The surface this nanobody covers on its target, a glyoxalase-like domain protein from Planctomycetota, is built from strands, loops and a short stretch of helix, with nonpolar side chains lying close to charged ones. All the structures and binding effects described here are computed, and none has been measured in a laboratory.

Target sequence: MKLHHIGVPVKEKMPDMMNFEPIKCWATDPETTPGRVEYLFFEPGSPITEPVTSVPHLAYRVDNFQEAIQGKQCVVGPMEVVPGLWIGFFWEDGNLIEYHEVPKA

Starting nanobody: QVQLVESGGGLVQAGGSLRLSCAASGSISSFLTLGWYRQAPGKQRELVAAIYGPSDRNYADSVKGRFTLSRDNAKNTVYLQMNSLKPEDTAVYYCNVYRNGEYWGQGTQVTVSS

In silico complex, binder last:
Amino acid sequence: MKLHHIGVPVKEKMPDMMNFEPIKCWATDPETTPGRVEYLFFEPGSPITEPVTSVPHLAYRVDNFQEAIQGKQCVVGPMEVVPGLWIGFFWEDGNLIEYHEVPKA
Amino acid sequence: QVQLVESGGGLVQAGGSLRLSCAASGSISSFLTLGWYRQAPGKQRELVAAIYGPSDRNYADSVKGRFTLSRDNAKNTVYLQMNSLKPEDTAVYYCNVYRNGEYWGQGTQVTVSS
């Protein structure tokens, strides 16, 4: 399991952010930033709440989301943002962790 | 409604390159998935490359290292750079996006001769 990005919440939109509309979130592409950092701006009313809106997180892409979250404490989510795209946030060893699954190729 | 227009297909010799373009009628910065599928005669349509959300990229095993998906938000255009083309890459290539529903282009033919 490899680190996909580091999520860093910010207090205002940045240039080149993309709208992730179902979760009322704007995000940069970590492929274009040093250290694979994803800056995130959450709109009022987002289903993504504290601690995610203020605490940086480590994000991992997993092959099977349901298997990955089994037995873990969920603090935000789980949610299926679009068909086959799952996301959830957990505390793990004192760190805020995101797991996500994308549709298979 | 979102309209997608593919271009850049054609006839190319094996080992050559093509760059496919997909021009969208709306802003692509709001799409949740952007990608390319292909369909060869007598075969099922298959995923070639996609971006899911802001950052997740996925490529079919048969094209990894040869094809690169990119986007230009200012031009509302998604690109597929195809290098080291092989005869088995011959297919109609379709642009696909998702926002509040799924949208498809009409396709562009790619033919790779040996």

Residues are numbered sequentially along each chain, without an antibody numbering scheme. At the start, most contacts come from the binder's CDR2 loop. Its Y52 lies against target V102 and P103, and its P54 against target F20 and A27. Binder D56 and R57 form salt bridges with target R61 and D29, respectively. From CDR1, L32 rests on target F20, P22 and V82. Each step alters the running best, initially this starting design, and is compared with it.

Step 1, G53L/P54K/N58V, scores below the starting design. Binder G53 only grazed target F20, P54 sat against F20 and A27, and N58 hydrogen-bonded to target R61 and the backbone of P103. The variant cannot be placed on the target with confidence, so its contacts offer no explanation. Replacing a flexible glycine and a rigid proline together may disturb the loop.

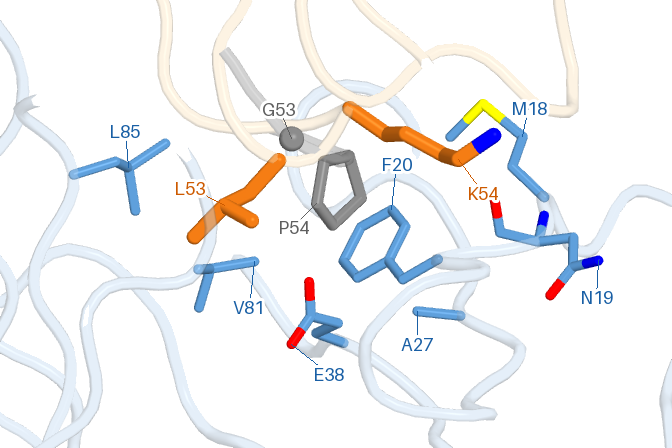
G53L and P54K near target F20, A27, E38 and L85, with old side chains in gray, new ones in orange and target residues in blue. Throughout, dashed lines are the polar contacts of just the one model drawn; the text goes by what most predictions agree on, which may be fewer bonds.

Step 2, T33S/P54K, is predicted to bind much more weakly. Binder T33 had no steady contact with the target, while lysine replaces the proline ring that met target F20 and A27. Again the model finds no reliable arrangement, and the loss cannot be assigned to either change.

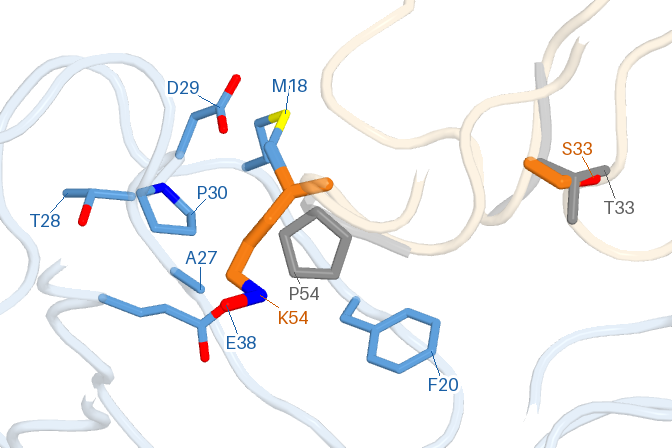
P54K and T33S, shown with target F20, A27, D29 and E38.

In step 3, P54L/R57P, predicted affinity decreases sharply. Binder R57 had paired with target D29, leaned on E31 and made a backbone hydrogen bond to R61. Proline has neither a charge nor a backbone NH, and moving the loop's proline from 54 to 57 could also reshape it. With the binding geometry uncertain, these remain inferences.

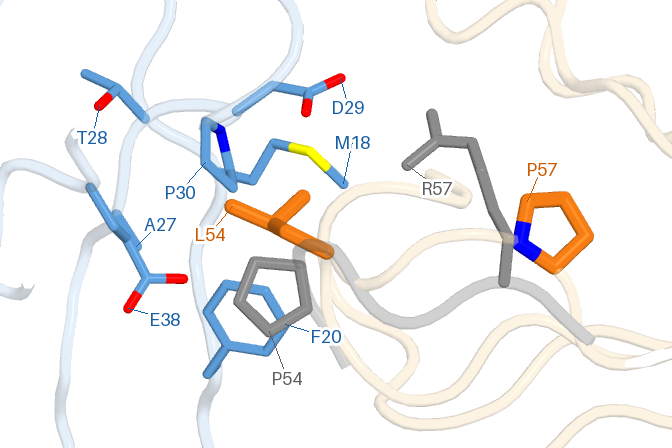
P54L and R57P beside target F20, A27, D29 and P30.

For step 4, S30H/G53D, the predicted effect is strongly negative. Binder S30 and G53 had only brushed target N19 and F20, respectively. No dependable complex emerges, though a carboxylate beside the nonpolar ring of F20 would plausibly be costly, since it gives up water without gaining a partner.

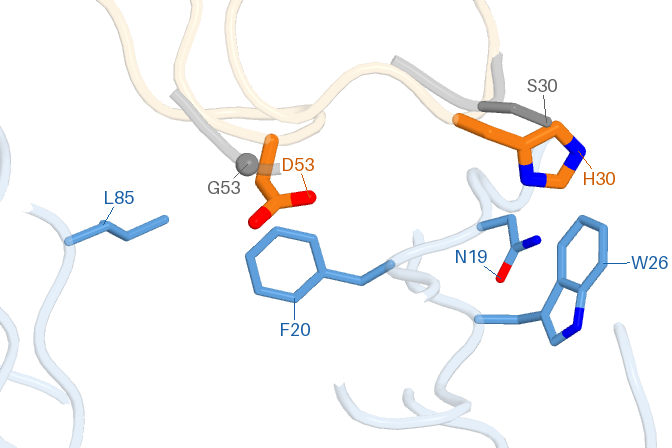
S30H and G53D laid onto the earlier design's pose, near target N19, F20, W26 and L85.

Step 5, T33S/G53L, scores far above the starting design and becomes the running best. Where glycine offered almost nothing, binder L53 now nestles against target F20 and L85, and its neighbor Y52 also reaches L85. Binder S33 makes only faint contact with target V82. Some contacts go, including the hydrogen bond from binder S55 to target E38. Covering nonpolar surface with leucine is the likeliest source of the gain, but neither change is tested alone, and both have appeared in lower-scoring combinations.

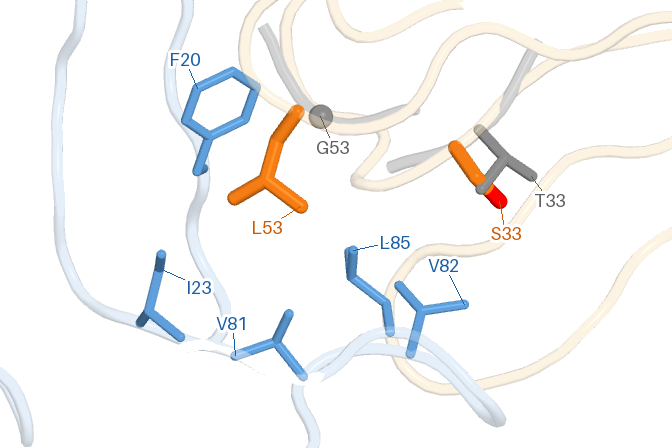
G53L and T33S with target F20, I23, V81, V82 and L85.

Step 6, L34V/N58V, falls far below the new running best in predicted affinity. Binder position 34 has no steady target contact before or after. At 58, valine gives up the asparagine's hydrogen bonds to target R61 and the P103 backbone, and only skims R61 and V102. Binder Y52 also loses target L85. In this setting, polar contacts seem to be surrendered for too little in return.

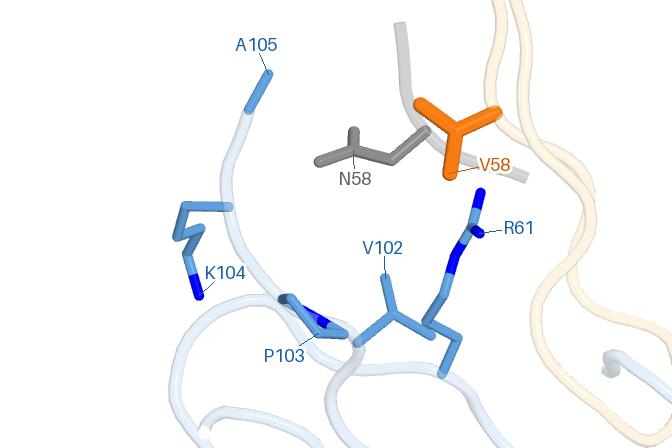
N58V next to target R61, V102, P103 and A105.

With L32I/P54S/S55D in step 7, the design is predicted to bind far more weakly. Binder L32 had fitted against target F20, P22 and V82, P54 had touched a stretch including F20, P30 and E38, and S55 had hydrogen-bonded to D29. The variant has no trustworthy placement. One possible cause is repulsion between the new aspartate and target D29 and E31.

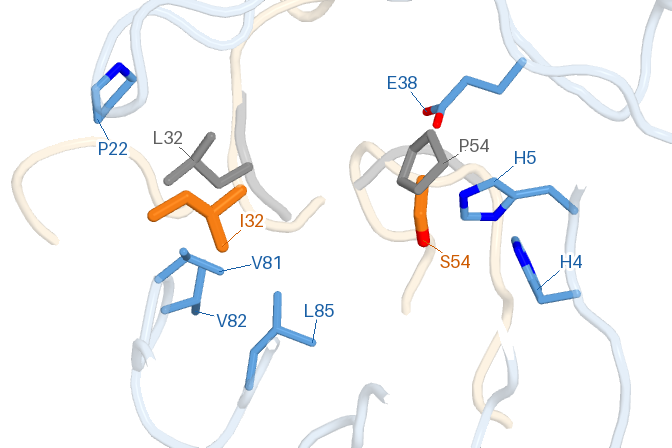
P54S and L32I laid onto the earlier design's pose, with target H4, P22, E38 and V82.

The predicted effect of step 8, S33G/Y52G, is large and negative. Binder S33 contributed little direct contact, but the ring of Y52 spanned target L85, V102 and P103. Glycine removes that ring and loosens the backbone, which may be why the model cannot settle on a binding mode.

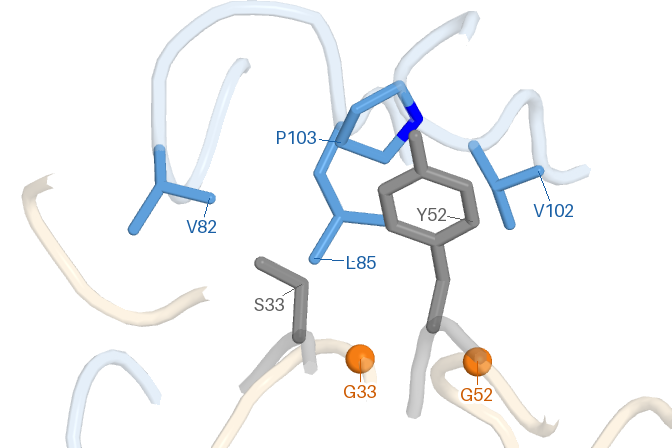
Y52G and S33G facing target V82, L85, V102 and P103.

In step 9, L34V/P54K/N58V, predicted affinity increases, and all three changes join T33S/G53L in the running best. Binder K54 runs along target F20, A27, D29 and P30 and forms a salt bridge with E38. Lysine suits this spot because its hydrocarbon stem can cover nonpolar surface while its charged tip meets an acid. Binder V58 trades the asparagine's hydrogen bonds for contact with target V102 and A105, and V34 still has no steady contact.

This variant differs from that of step 6 only by P54K, so lysine earns the credit for reversing that result. Yet it was also present in steps 1 and 2, neither of which had S33 and L53 together. Its value appears to depend on the surrounding residues.

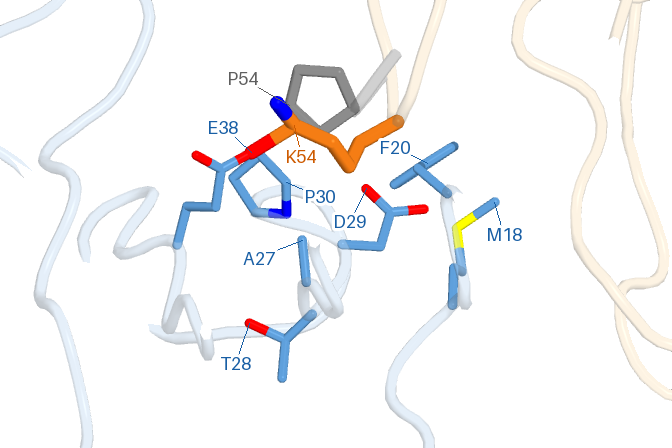
P54K among target F20, A27, D29, P30 and E38.

Step 10, S29P/Y52H, scores far below the running best. Proline at binder position 29 keeps only a trace of the serine's contact with target N19. Binder H52 still meets target L85, V102 and P103, and binder R99 even gains a salt bridge with target E21, so the contacts poorly explain so large a drop. Histidine may be too small and polar for this patch, or proline may strain CDR1.

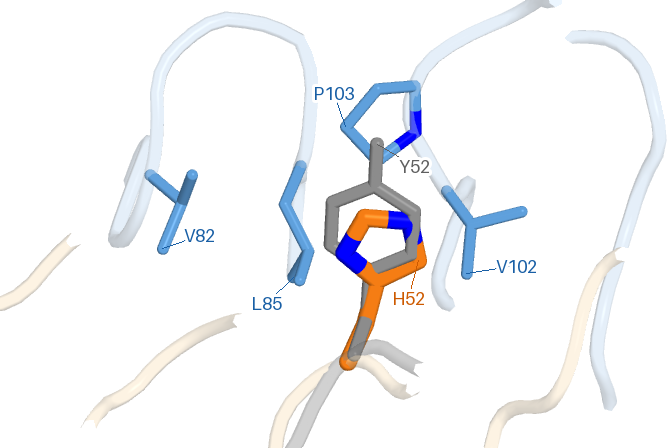
Y52H beside target V82, L85, V102 and P103.

For L53F/V58A/Y98K, step 11, the prediction is much weaker binding. Three nonpolar contact sites are altered at once: binder L53 on target F20 and L85, V58 on target V102 and A105, and Y98, in CDR3, on target V82 and P83. The replacements are respectively bulkier, smaller and charged. The modelled complex is too uncertain to show which matters most.

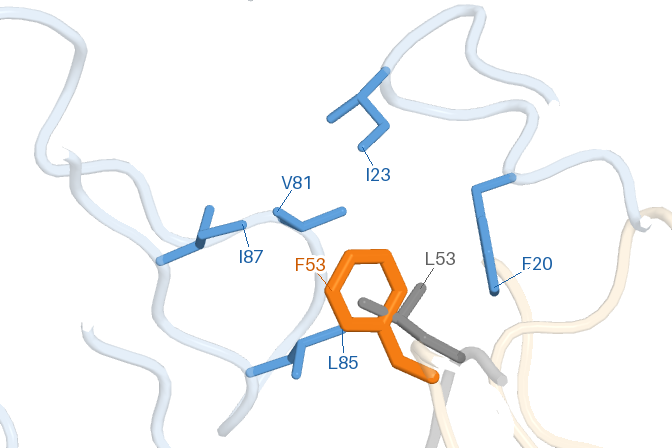
L53F with target F20, I23, V81, L85 and I87.

Predicted affinity decreases steeply in step 12, S33T/Y52I/D56T. Binder D56 had hydrogen-bonded to target H4 and H100 and formed a salt bridge with R61, a network that short, neutral threonine is unlikely to maintain. Isoleucine also removes the broad ring at binder position 52, and position 33 reverts to threonine. No convincing placement is found, so the causes stay entangled.

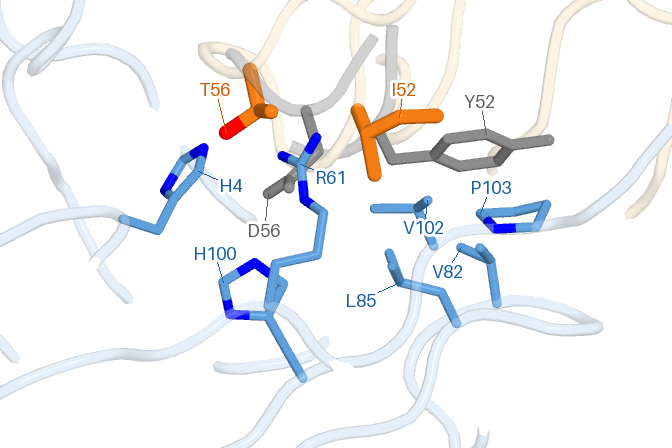
D56T and Y52I near target H4, R61, L85, H100 and V102.

Step 13, L53M/R57W/Y59I, scores about level with the running best, which is retained. Binder M53 keeps target F20 and L85 and adds V81, as a flexible nonpolar chain might. Binder W57 exchanges the arginine's salt bridge with target E31 for a hydrogen bond and side-chain contact, while preserving the backbone bond to R61. Binder position 59 stays marginal, just reaching target A105. The main interactions survive or find substitutes, consistent with the unchanged prediction.

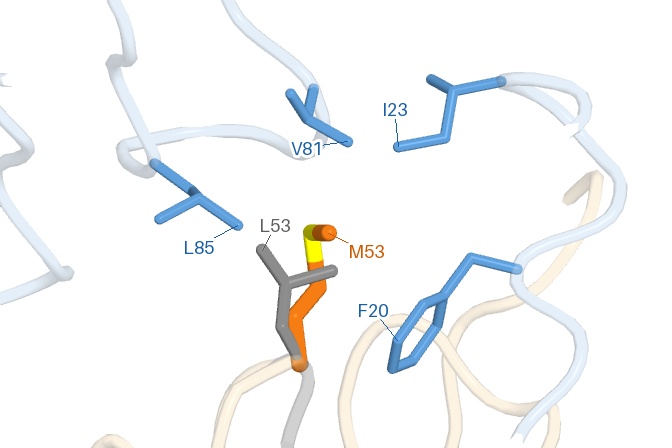
L53M alongside target F20, I23, V81 and L85.

Step 14, S33D/S55L, has a strongly negative predicted effect. Binder S33 lay at the edge of target V82, and S55 against target E31. The variant's position on the target is unresolved, but the chemistry suggests two mismatches: a charge near a nonpolar valine, and a bulky hydrocarbon near an acidic surface.

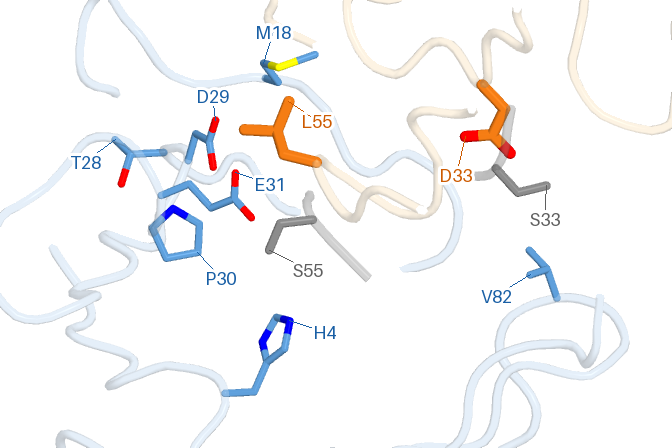
S55L and S33D with target D29, P30, E31 and V82.

Step 15, L53I/Y98R, is predicted to bind far more weakly. Binder I53 still meets target F20 and L85 and adds V81, but R98 loses the tyrosine's hold on target V82 and P83. Binder K54 also shifts away from target F20, A27 and D29 toward target I87 and E98. Either the lost aromatic contact or a loop rearrangement around the branched isoleucine could be responsible.

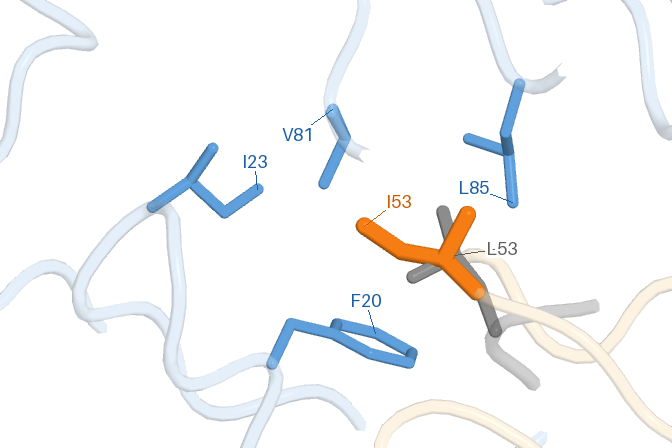
L53I near target F20, I23, V81 and L85.

With F31L/K54G, step 16 scores below the running best. Binder position 31 makes only glancing contact with target F20 either way. Glycine at 54 gives up the salt bridge to target E38 and most of the lysine's surface contact, and binder R57 loses its salt bridge to target E31. The missing lysine is the likelier cause, in keeping with step 9.

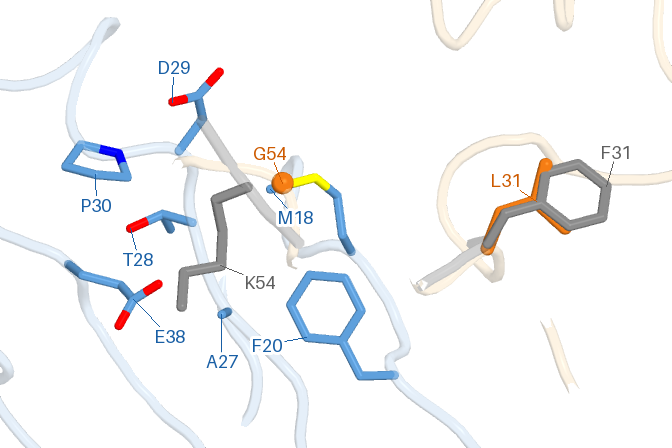
K54G and F31L with target M18, F20, A27, D29 and E38.

In step 17, S29Y/L53F, predicted affinity decreases. Binder Y29 touches target N19, as the serine did. Binder F53 keeps target F20 but exchanges L85 for I23, and K54 again leaves target F20, A27 and D29, forming a salt bridge with target E98. A similar shift accompanied isoleucine in step 15, suggesting that side-chain shape at 53 helps position the neighboring lysine.

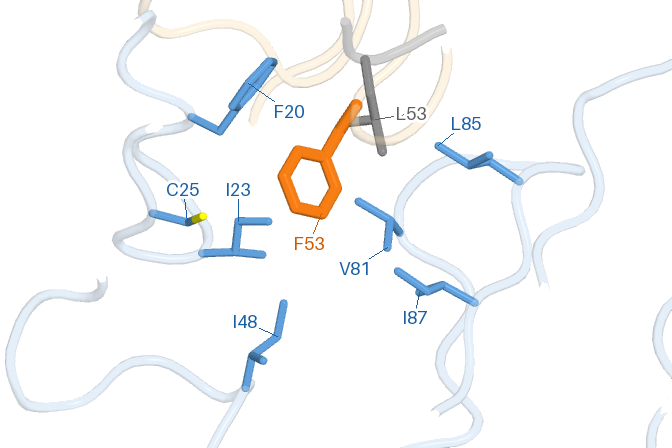
L53F among target F20, I23, V81, L85 and I87.

The best design overall is that of step 9, carrying T33S/L34V/G53L/P54K/N58V. It is predicted to bind much more tightly than the starting nanobody, with moderate confidence in the modelled interface.

Final nanobody: QVQLVESGGGLVQAGGSLRLSCAASGSISSFLSVGWYRQAPGKQRELVAAIYLKSDRVYADSVKGRFTLSRDNAKNTVYLQMNSLKPEDTAVYYCNVYRNGEYWGQGTQVTVSS

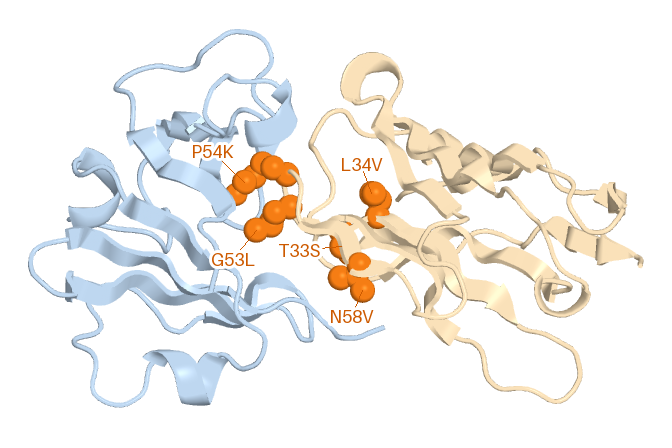
The whole final complex, with the target in pale blue, the binder in pale orange and the side chains that differ from the start as orange spheres.

For this target, the predictions favor a CDR2 that covers nonpolar surface while pairing with nearby charges. That means tyrosine at binder position 52 over target L85, V102 and P103, and leucine, or possibly methionine, at 53 against target F20 and L85. Lysine at 54 reaches target E38 and is favored in the company of binder S33 and L53. Aspartate at binder position 56 suits target H4, H100 and R61, while 57 appears to want a hydrogen-bond donor for target E31. Around this core, the best design keeps binder L32 and Y98 against the patch around target V82, and small serines at 33 and 55. Valine at binder position 58 meets target V102 and A105, but is not shown to be a gain in itself.

The predictions disfavor combinations that remove the tyrosines at binder positions 52 or 98, put aspartate at 33, 53 or 55, introduce proline at 29 or 57, or place phenylalanine or isoleucine at 53. Because these changes all came in groups, each warning is provisional, and a side chain that scores poorly in one combination may be favored in another.